User: I have two sequences, a target and a starting minibinder of 81 residues.
The target, a rubrerythrin from Caudoviricetes: MEIFKTLLDQVDDEICGAKEYAELALSLKDDSPQLSSMYNDLSKQEYSHIQILHSHLLKVYESLGEQTDIVQNLFDWQNKKLIDGAAHVKTLIDMYK
The starting binder: SNFSDVLDAFEEIGDDKLLNDAFLLLQKFMEVVDESLSIDEMLEKIRPKLEKLLKKYGYSPEEISDPIMEIFGKMIKMARN

Co-folded model of the target and the binder:
């Protein structure tokens, strides 16, 4: 169970970081193009980290076996937040063009 | 993280049926609550509903209301992130 909690925190952390980088890339595009480009690259790297960690989070969760209704409902709720957060980051990255 | 703390608190309370109903109560409450309220204001508005639920399950509200209210606070923080 400890590694499951760790992975979940790591996915959430990567989403927050990727979002911050993507927002900086967009805001600096006119004023600091080289820094803007660097933050865009960082946001893409963090986004790939989200996908890797989230994939393993799902596998670890499945490996835990059957869960009670409350644990399953909590995970579904948290996982929807993670999916929505990652989709938001992807949208910000796609806006950079 | 708040999710890890919520899981730990659930294991400590150990009444999964009550906790599932409390979770559903919180979700329905958050759908209609004024989002401009602070977390503390939201907690005070949901408290009588939680106490009614606890009574239905045969608990004294004084026994486990505070631990579940703490869980609710963490879950509201999670929803705002």
């Amino acid at each position: 169970m400890e590694i499951f909690k760790t992975l979940l925190d790591q996915v959430d952390d990567e989403i927050c970081g990727a979002k911050e980088y993507a927002e900086l890339a967009l805001s600096l595009k006119d004023d600091s193009p080289q820094l803007s480009s660097m933050y865009n690259d960082l946001s893409k790297q963090e986004y790939s980290h989200i996908q890797i960690l989230h994939s393993h989070l799902l596998k670890v969760y499945e490996s835990l076996g059957e869960q009670t209704d409350i644990v399953q409902n909590l995970f579904d709720w948290q996982n929807k937040k993670l999916i929505d957060g990652a989709a938001h980051v992807k949208t910000l990255i796609d806006m950079y063009k | 993280s708040n999710f890890s703390d919520v899981l730990d608190a659930f294991e400590e309370i150990g009444d999964d049926k009550l906790l599932n109903d409390a979770f559903l109560l919180l979700q329905k409450f958050m759908e209609v609550v004024d989002e401009s309220l602070s977390i503390d204001e939201m907690l005070e508005k949901i408290r009588p509903k939680l106490e009614k639920l606890l009574k239905k399950y045969g608990y004294s509200p004084e026994e486990i209301s505070d631990p579940i209210m703490e869980i609710f606070g963490k879950m509201i923080k999670m929803a705002r992130n």
Where does the binder sit, and what does the site look like?

Model: It sits on two helical stretches of the target. One carries F4, K5, L8, D9 and D12; the other runs from D69 to L82 and includes I70, N73, L74, W77, Q78 and K81. The site therefore mixes a greasy surface with charged and polar groups. The binder's helix 1 brings F3, V6, L7, D8 and F10, helix 2 brings D16, N20 and F23, and helix 4 brings M75 and M78. Every structure and every ranking here comes from computation; no binding has been measured.

User: Take the starting design as the reference. What happens with F3->T on helix 1 and N20->Y on helix 2 together?

Model: The design ranks worse, so the reference stands. In it, binder F3 packs against target F4, L8, L74 and Q78, while N20 touches I70 and hydrogen-bonds to N73. The new complex is not predicted clearly enough to read its contacts. A likely reason is that threonine offers less greasy surface than phenylalanine, but the pair cannot be separated.

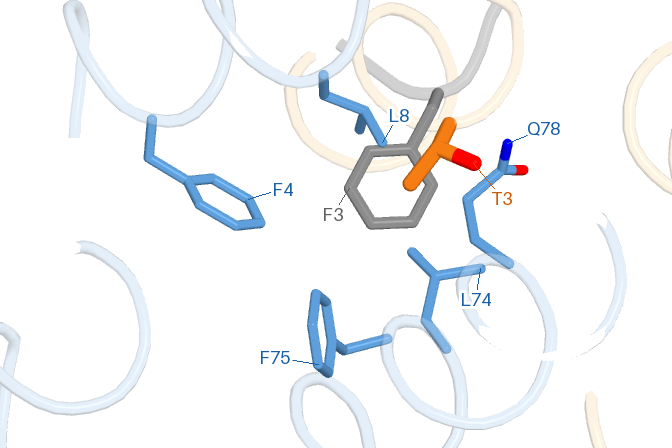
F3->T on the binder, with the old side chain in gray, the new one in orange and target residues F4, L8, L74, F75 and Q78 in blue. In every panel, a dashed line is a polar contact in that particular model; the text goes by what most predictions agree on, which may be fewer bonds.

User: Next, D16->E on helix 2 with M75->F on helix 4?

Model: Predicted affinity decreases, and neither substitution is kept. D16 rests on target I70 and M75 on target W77. Both replacements keep the general character of the original, one acidic and one hydrophobic, but both are larger. Extra bulk may be the trouble, though the modelled pose is too uncertain to show it.

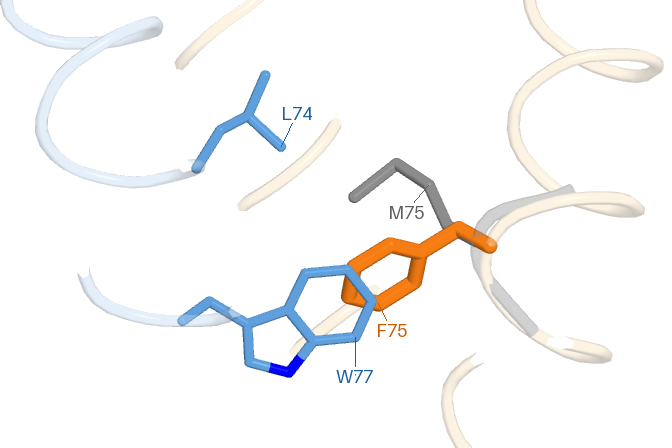
M75->F laid onto the earlier design's pose, near target L74 and W77.

User: And D8->I alone, on helix 1?

Model: The modelled interface deteriorates. Binder D8 forms a salt bridge with target K5, and isoleucine has no charge to offer that lysine. Losing the attraction probably explains the result, although the new contacts can't be read with confidence. D8 stays.

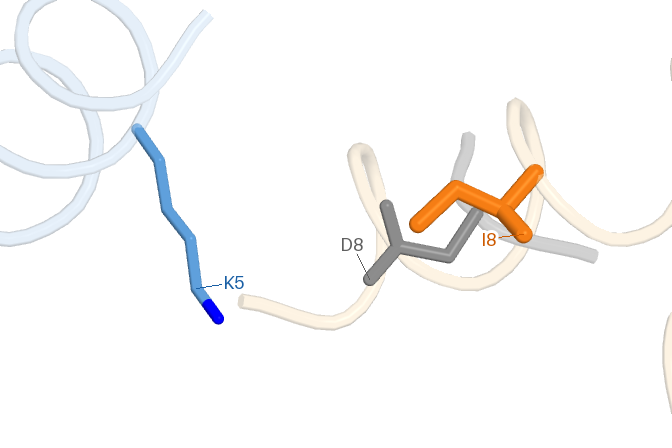
D8->I on the binder, facing target K5.

User: What about F10->Y on helix 1 with N20->A on helix 2?

Model: This design also ranks worse than the reference. F10 packs on target I70 and L74, both greasy, and tyrosine adds a polar hydroxyl there. Alanine at 20 cannot make the side-chain hydrogen bond that N20 makes to target N73. Either change could plausibly hurt; the predictions don't say which one does.

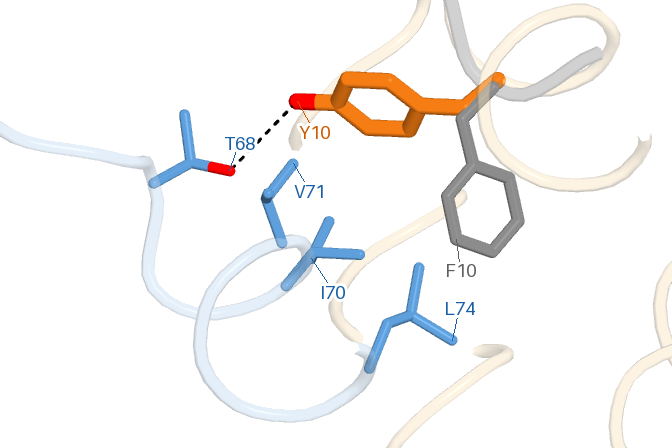
F10->Y on the binder, near target T68, I70, V71 and L74.

User: Then F10->Y again, this time with V6->A, also on helix 1?

Model: There is a predicted loss again, and the reference keeps F10 and V6. V6 packs on target L74, and alanine is a smaller hydrophobic side chain with less surface to cover it. That may contribute, but F10->Y is present too, so the blame stays shared. No reliable contacts emerge for the new pair.

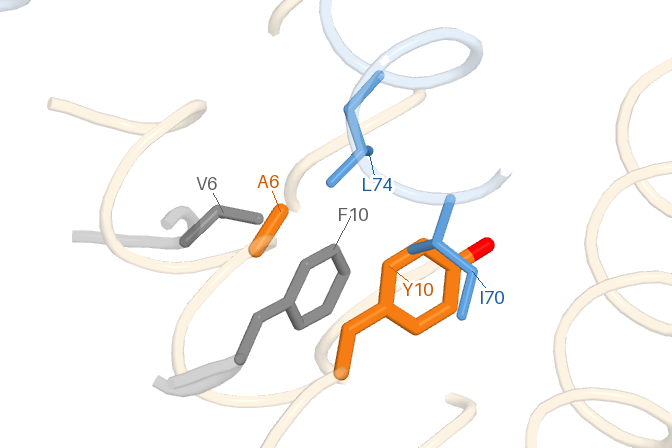
F10->Y and V6->A on the binder, near target I70 and L74.

User: How does D8->E on helix 1 do alongside D16->L on helix 2?

Model: Predicted affinity drops. Glutamate keeps the negative charge that D8 offers target K5, but its side chain is longer. D16->L swaps a charged group near target I70 for a greasy one, which might look favorable on paper. The model gives no trustworthy pose, so the contacts leave this result unexplained.

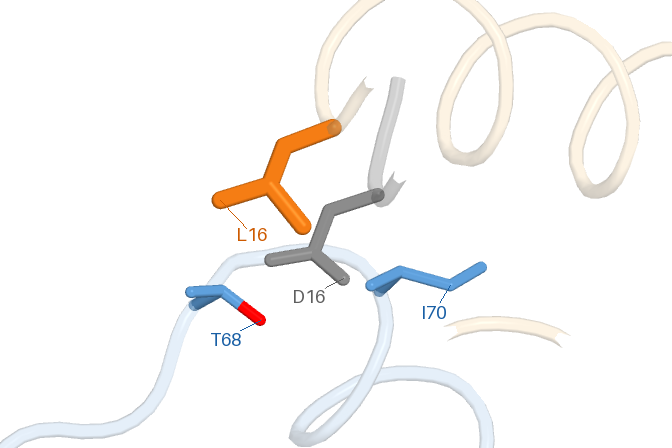
D16->L on the binder, near target T68 and I70.

User: F10->W on helix 1 and Q27->P on helix 2?

Model: The pair ranks worse, and both original residues remain. Tryptophan is bulkier than the F10 that covers target I70 and L74. Q27 has only marginal contact with target W77, but proline tends to disrupt a helix, so a disturbed binder fold is a reasonable suspicion. The two effects can't be told apart here.

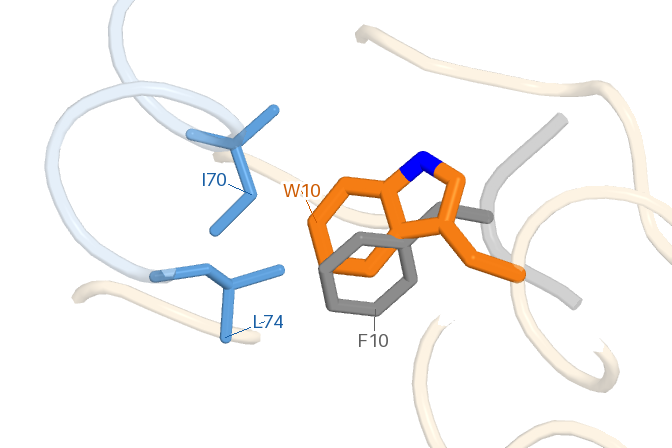
F10->W laid onto the earlier design's pose, near target I70 and L74.

User: Now two on helix 4: M75->L and A79->D?

Model: The modelled interface improves, and both substitutions carry forward into a new reference. L75 still packs on target W77, as M75 did. A79 has only slight contact with W77 and K81, whereas D79 packs on W77 and gains a salt bridge and a backbone hydrogen bond to K81. Elsewhere, binder L7 now packs on target L74, while M78 loses its backbone hydrogen bond to K81. The new pairing of opposite charges is a plausible source of the gain, though the substitutions arrive together.

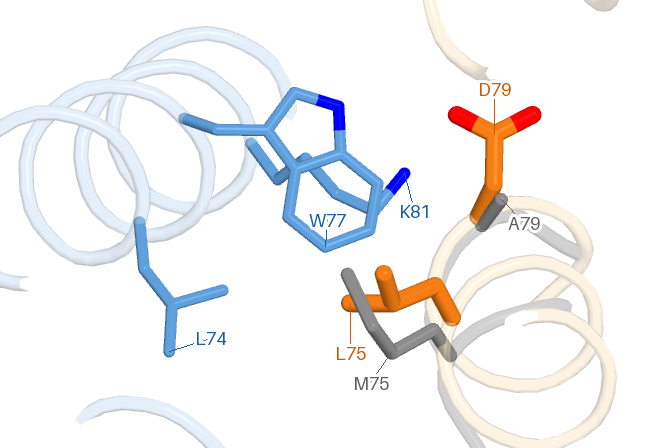
A79->D and M75->L on the binder, near target L74, W77 and K81.

User: From that reference, F10->G on its own?

Model: It ranks worse, so F10 stays. Glycine has no side chain with which to cover target I70 and L74, and it also tends to loosen a helix. Loss of greasy contact is the simplest inference, even though the predicted pose is unclear.

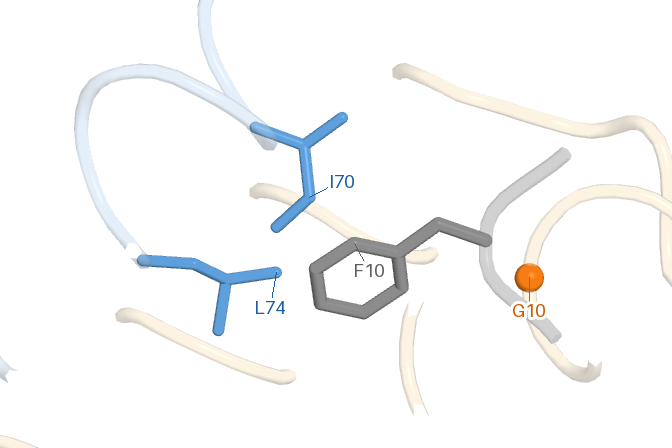
F10->G on the binder, near target I70 and L74.

User: F10->V on helix 1, with P61->V on helix 4?

Model: Predicted affinity increases by a large margin, and both valines join the reference. V10 keeps the packing on target I70 but gives up F10's contact with L74, which binder L75 now covers. F3 loses its contact with target F75, and L7 its contact with L74. Position 61 has no steady target contact before or after. Perhaps a compact greasy side chain suits position 10 better than a large ring, but P61->V may matter as well, and the contact changes alone don't account for so large a gain.

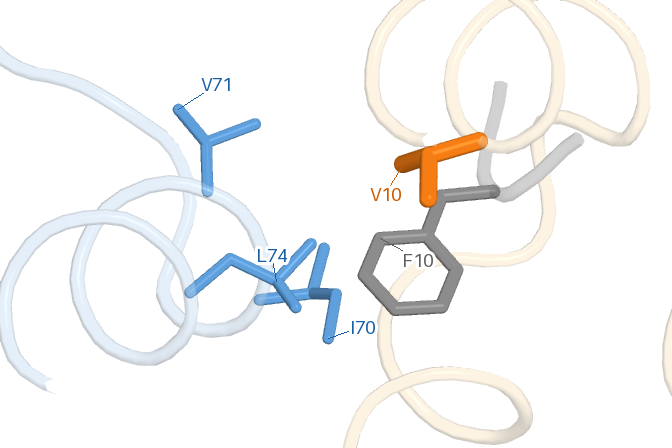
F10->V on the binder, near target I70, V71 and L74.

User: With V10 and V61 in place, what does L7->E on helix 1 do?

Model: It brings a large predicted loss, and L7 is retained. In this reference L7 only grazes target F4, V71 and L74, but those neighbors are all hydrophobic. A negative charge is poorly suited to such surroundings, which likely explains the drop; the new pose itself is unresolved.

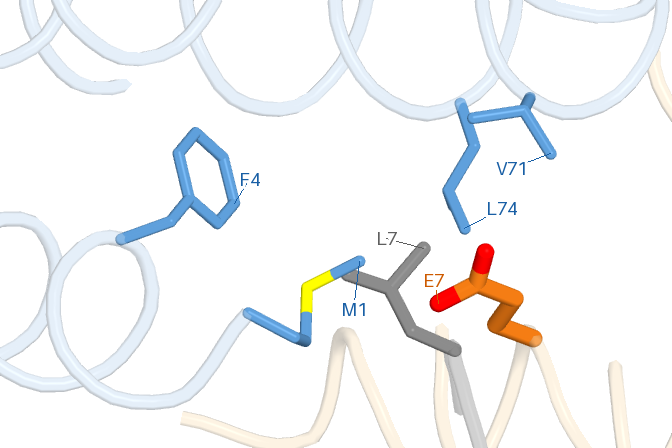
L7->E on the binder, near target M1, F4, V71 and L74.

User: F3->W on helix 1, alone?

Model: The design ranks worse, and F3 stays. This time the new contacts are readable: W3 still packs on target L8, L74 and Q78, gains F75 and loses F4. Nearby, binder V6 lets go of L74. The larger ring system may fit less well here, since it takes up one contact at the cost of others.

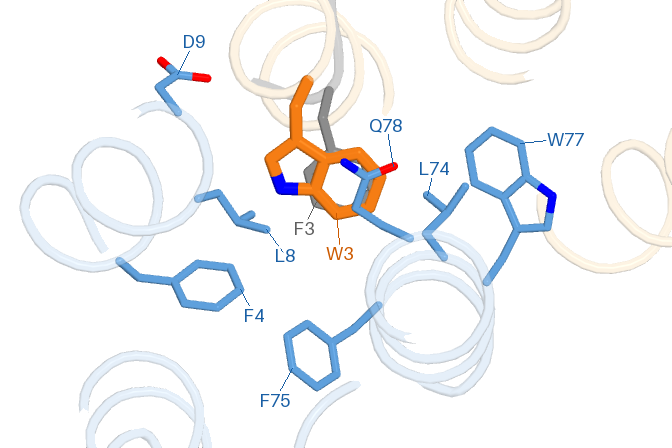
F3->W on the binder, near target F4, L8, D9, L74, F75, W77 and Q78.

User: D8->P, again on its own?

Model: The modelled interface deteriorates sharply, so D8 remains. P8 has no steady target contact, and the salt bridge to target K5 disappears. S1 also loses its hydrogen bond to D9, V6 its packing on L74, and D16 its packing on T68. F3 gains contact with F75, and L26 and Q27 with W77, without rescuing the design. Proline removes the charge and is a poor fit within a helix, so either effect could be at work.

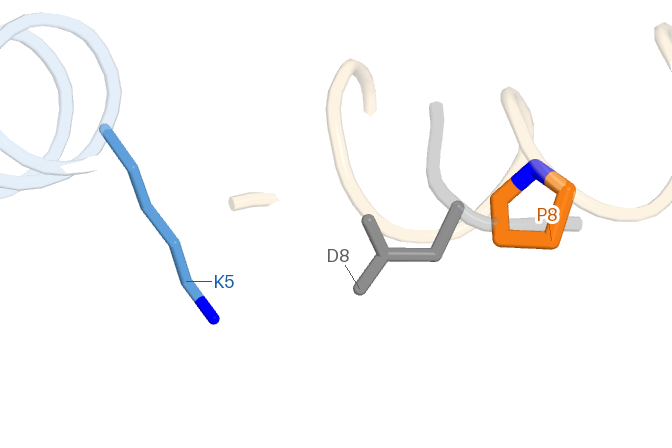
D8->P on the binder, facing target K5.

User: L7->Y on helix 1, by itself?

Model: This substitution brings a large predicted gain and enters the reference. Where L7 has only glancing contacts, Y7 packs on target F4, L8, V71, L74 and Q78. Its side chain also hydrogen-bonds to Q78 and to the backbone of F75. F3 gains backbone hydrogen bonds to D9 and Q78 and packs on D12, though it loses L74, and S1 loses its bond to D9. Tyrosine plausibly suits this spot because its ring covers greasy neighbors while its hydroxyl satisfies polar ones.

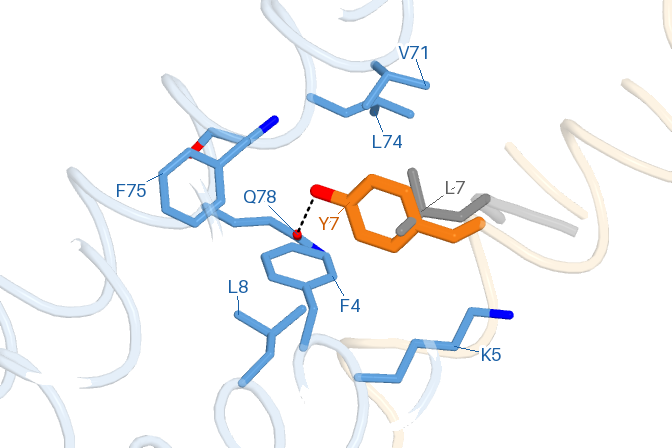
L7->Y on the binder, near target F4, K5, L8, V71, L74, F75 and Q78.

User: E11->R on helix 1 with N81->H in the loop at the end of the chain?

Model: The pair ranks worse, and neither is kept. E11 makes only faint contact with target M1 and K5, and arginine puts a second positive charge close to K5. That repulsion is a likely cost. H81 does gain a hydrogen bond to target D12 and packs on C16, but this doesn't offset the predicted loss.

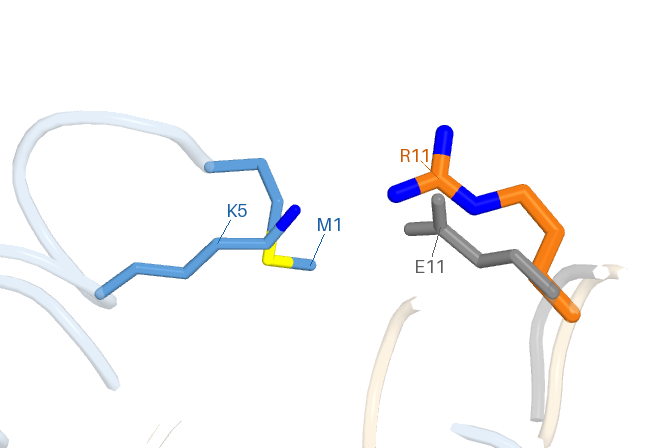
E11->R on the binder, near target M1 and K5.

User: Y7->E on helix 1 and D16->N on helix 2?

Model: Predicted affinity falls steeply, and Y7 and D16 stay. Glutamate lacks the ring that covers target F4, L8, V71 and L74, and it brings a charge among them. Glutamate fared just as poorly when it replaced L7 alone, so it is the natural suspect. Still, D16->N is present too, and the new pose can't be trusted for detail.

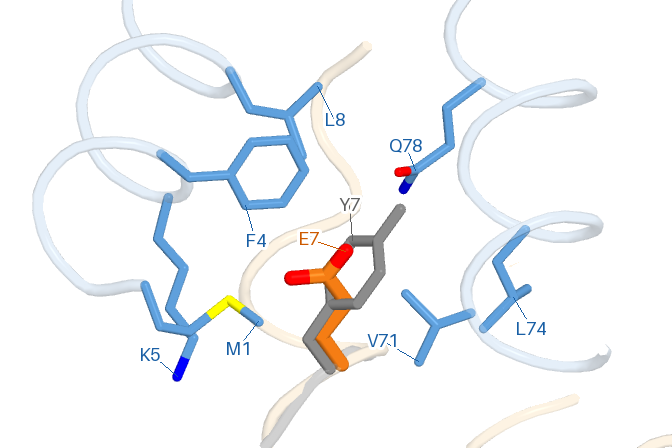
Y7->E laid onto the earlier design's pose, near target M1, F4, K5, L8, V71, L74 and Q78.

User: And S1->H in the opening loop with N20->M on helix 2?

Model: This design ranks worse than the reference. H1 keeps a hydrogen bond to target D12 and gains packing on C16, but loses contact with D9 and the backbone hydrogen bond to D13. M20 still packs on D69 and I70 and now on N73, but cannot replace N20's side-chain hydrogen bond to N73. Q27 picks up a bond to N73, while F23 loses W77. The lost polar contacts may outweigh the new packing, with no way to split the blame.

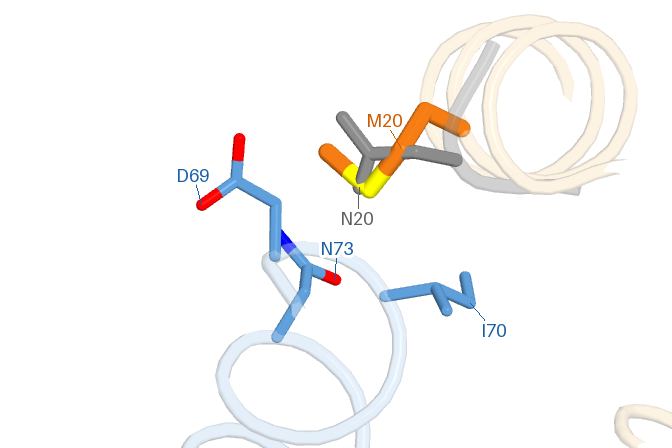
N20->M on the binder, near target D69, I70 and N73.

User: Which design comes out on top overall?

Model: The reference carrying L7->Y, F10->V, P61->V, M75->L and A79->D. It ranks far better than the starting design, with a confidently predicted interface, though whether it binds in reality is unknown.
The final binder: SNFSDVYDAVEEIGDDKLLNDAFLLLQKFMEVVDESLSIDEMLEKIRPKLEKLLKKYGYSVEEISDPIMEIFGKLIKMDRN

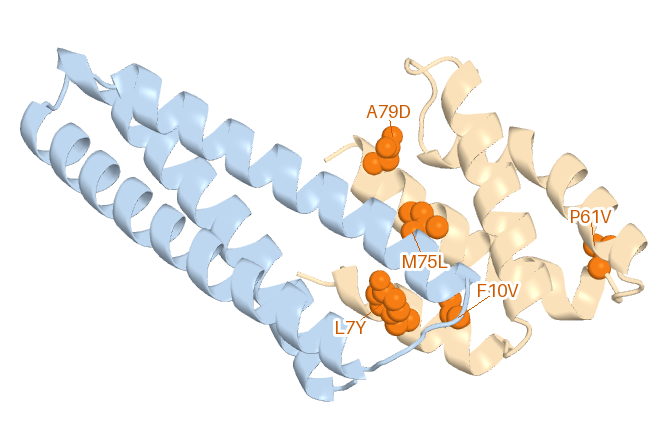
The whole final complex, with the target in pale blue, the binder in pale orange and the side chains that differ from the start as orange spheres.

User: So what does this target want from a binder?

Model: The predictions favor a greasy core with polar contacts around it. On helix 1, position 7 wants an aromatic ring with a hydroxyl: tyrosine covers target F4, L8, V71 and L74 and bonds to Q78 and the F75 backbone. Leucine does less there, and glutamate is best avoided. Position 3 favors phenylalanine over tryptophan; threonine also does worse, but only in company. Position 10, over I70, seems to want a compact greasy residue. Valine does well there alongside P61->V, glycine alone does poorly, and tyrosine and tryptophan do poorly in combinations.

Position 8 wants aspartate to pair with target K5. Isoleucine and proline each fail to improve on it alone, while glutamate remains unresolved because it is only tried with D16->L. On helix 2, N20 is worth keeping for its hydrogen bond to N73, and D16 is worth keeping too, though every replacement at either position comes with another change. F23, never varied, packs on I70, N73, L74 and W77 in the final model.

On helix 4, leucine at 75 and aspartate at 79 work as a pair near W77 and K81, with their separate shares unknown. The things to avoid are acidic groups amid the greasy residues around position 7, prolines within the interface helices, and, more tentatively, added positive charge near K5.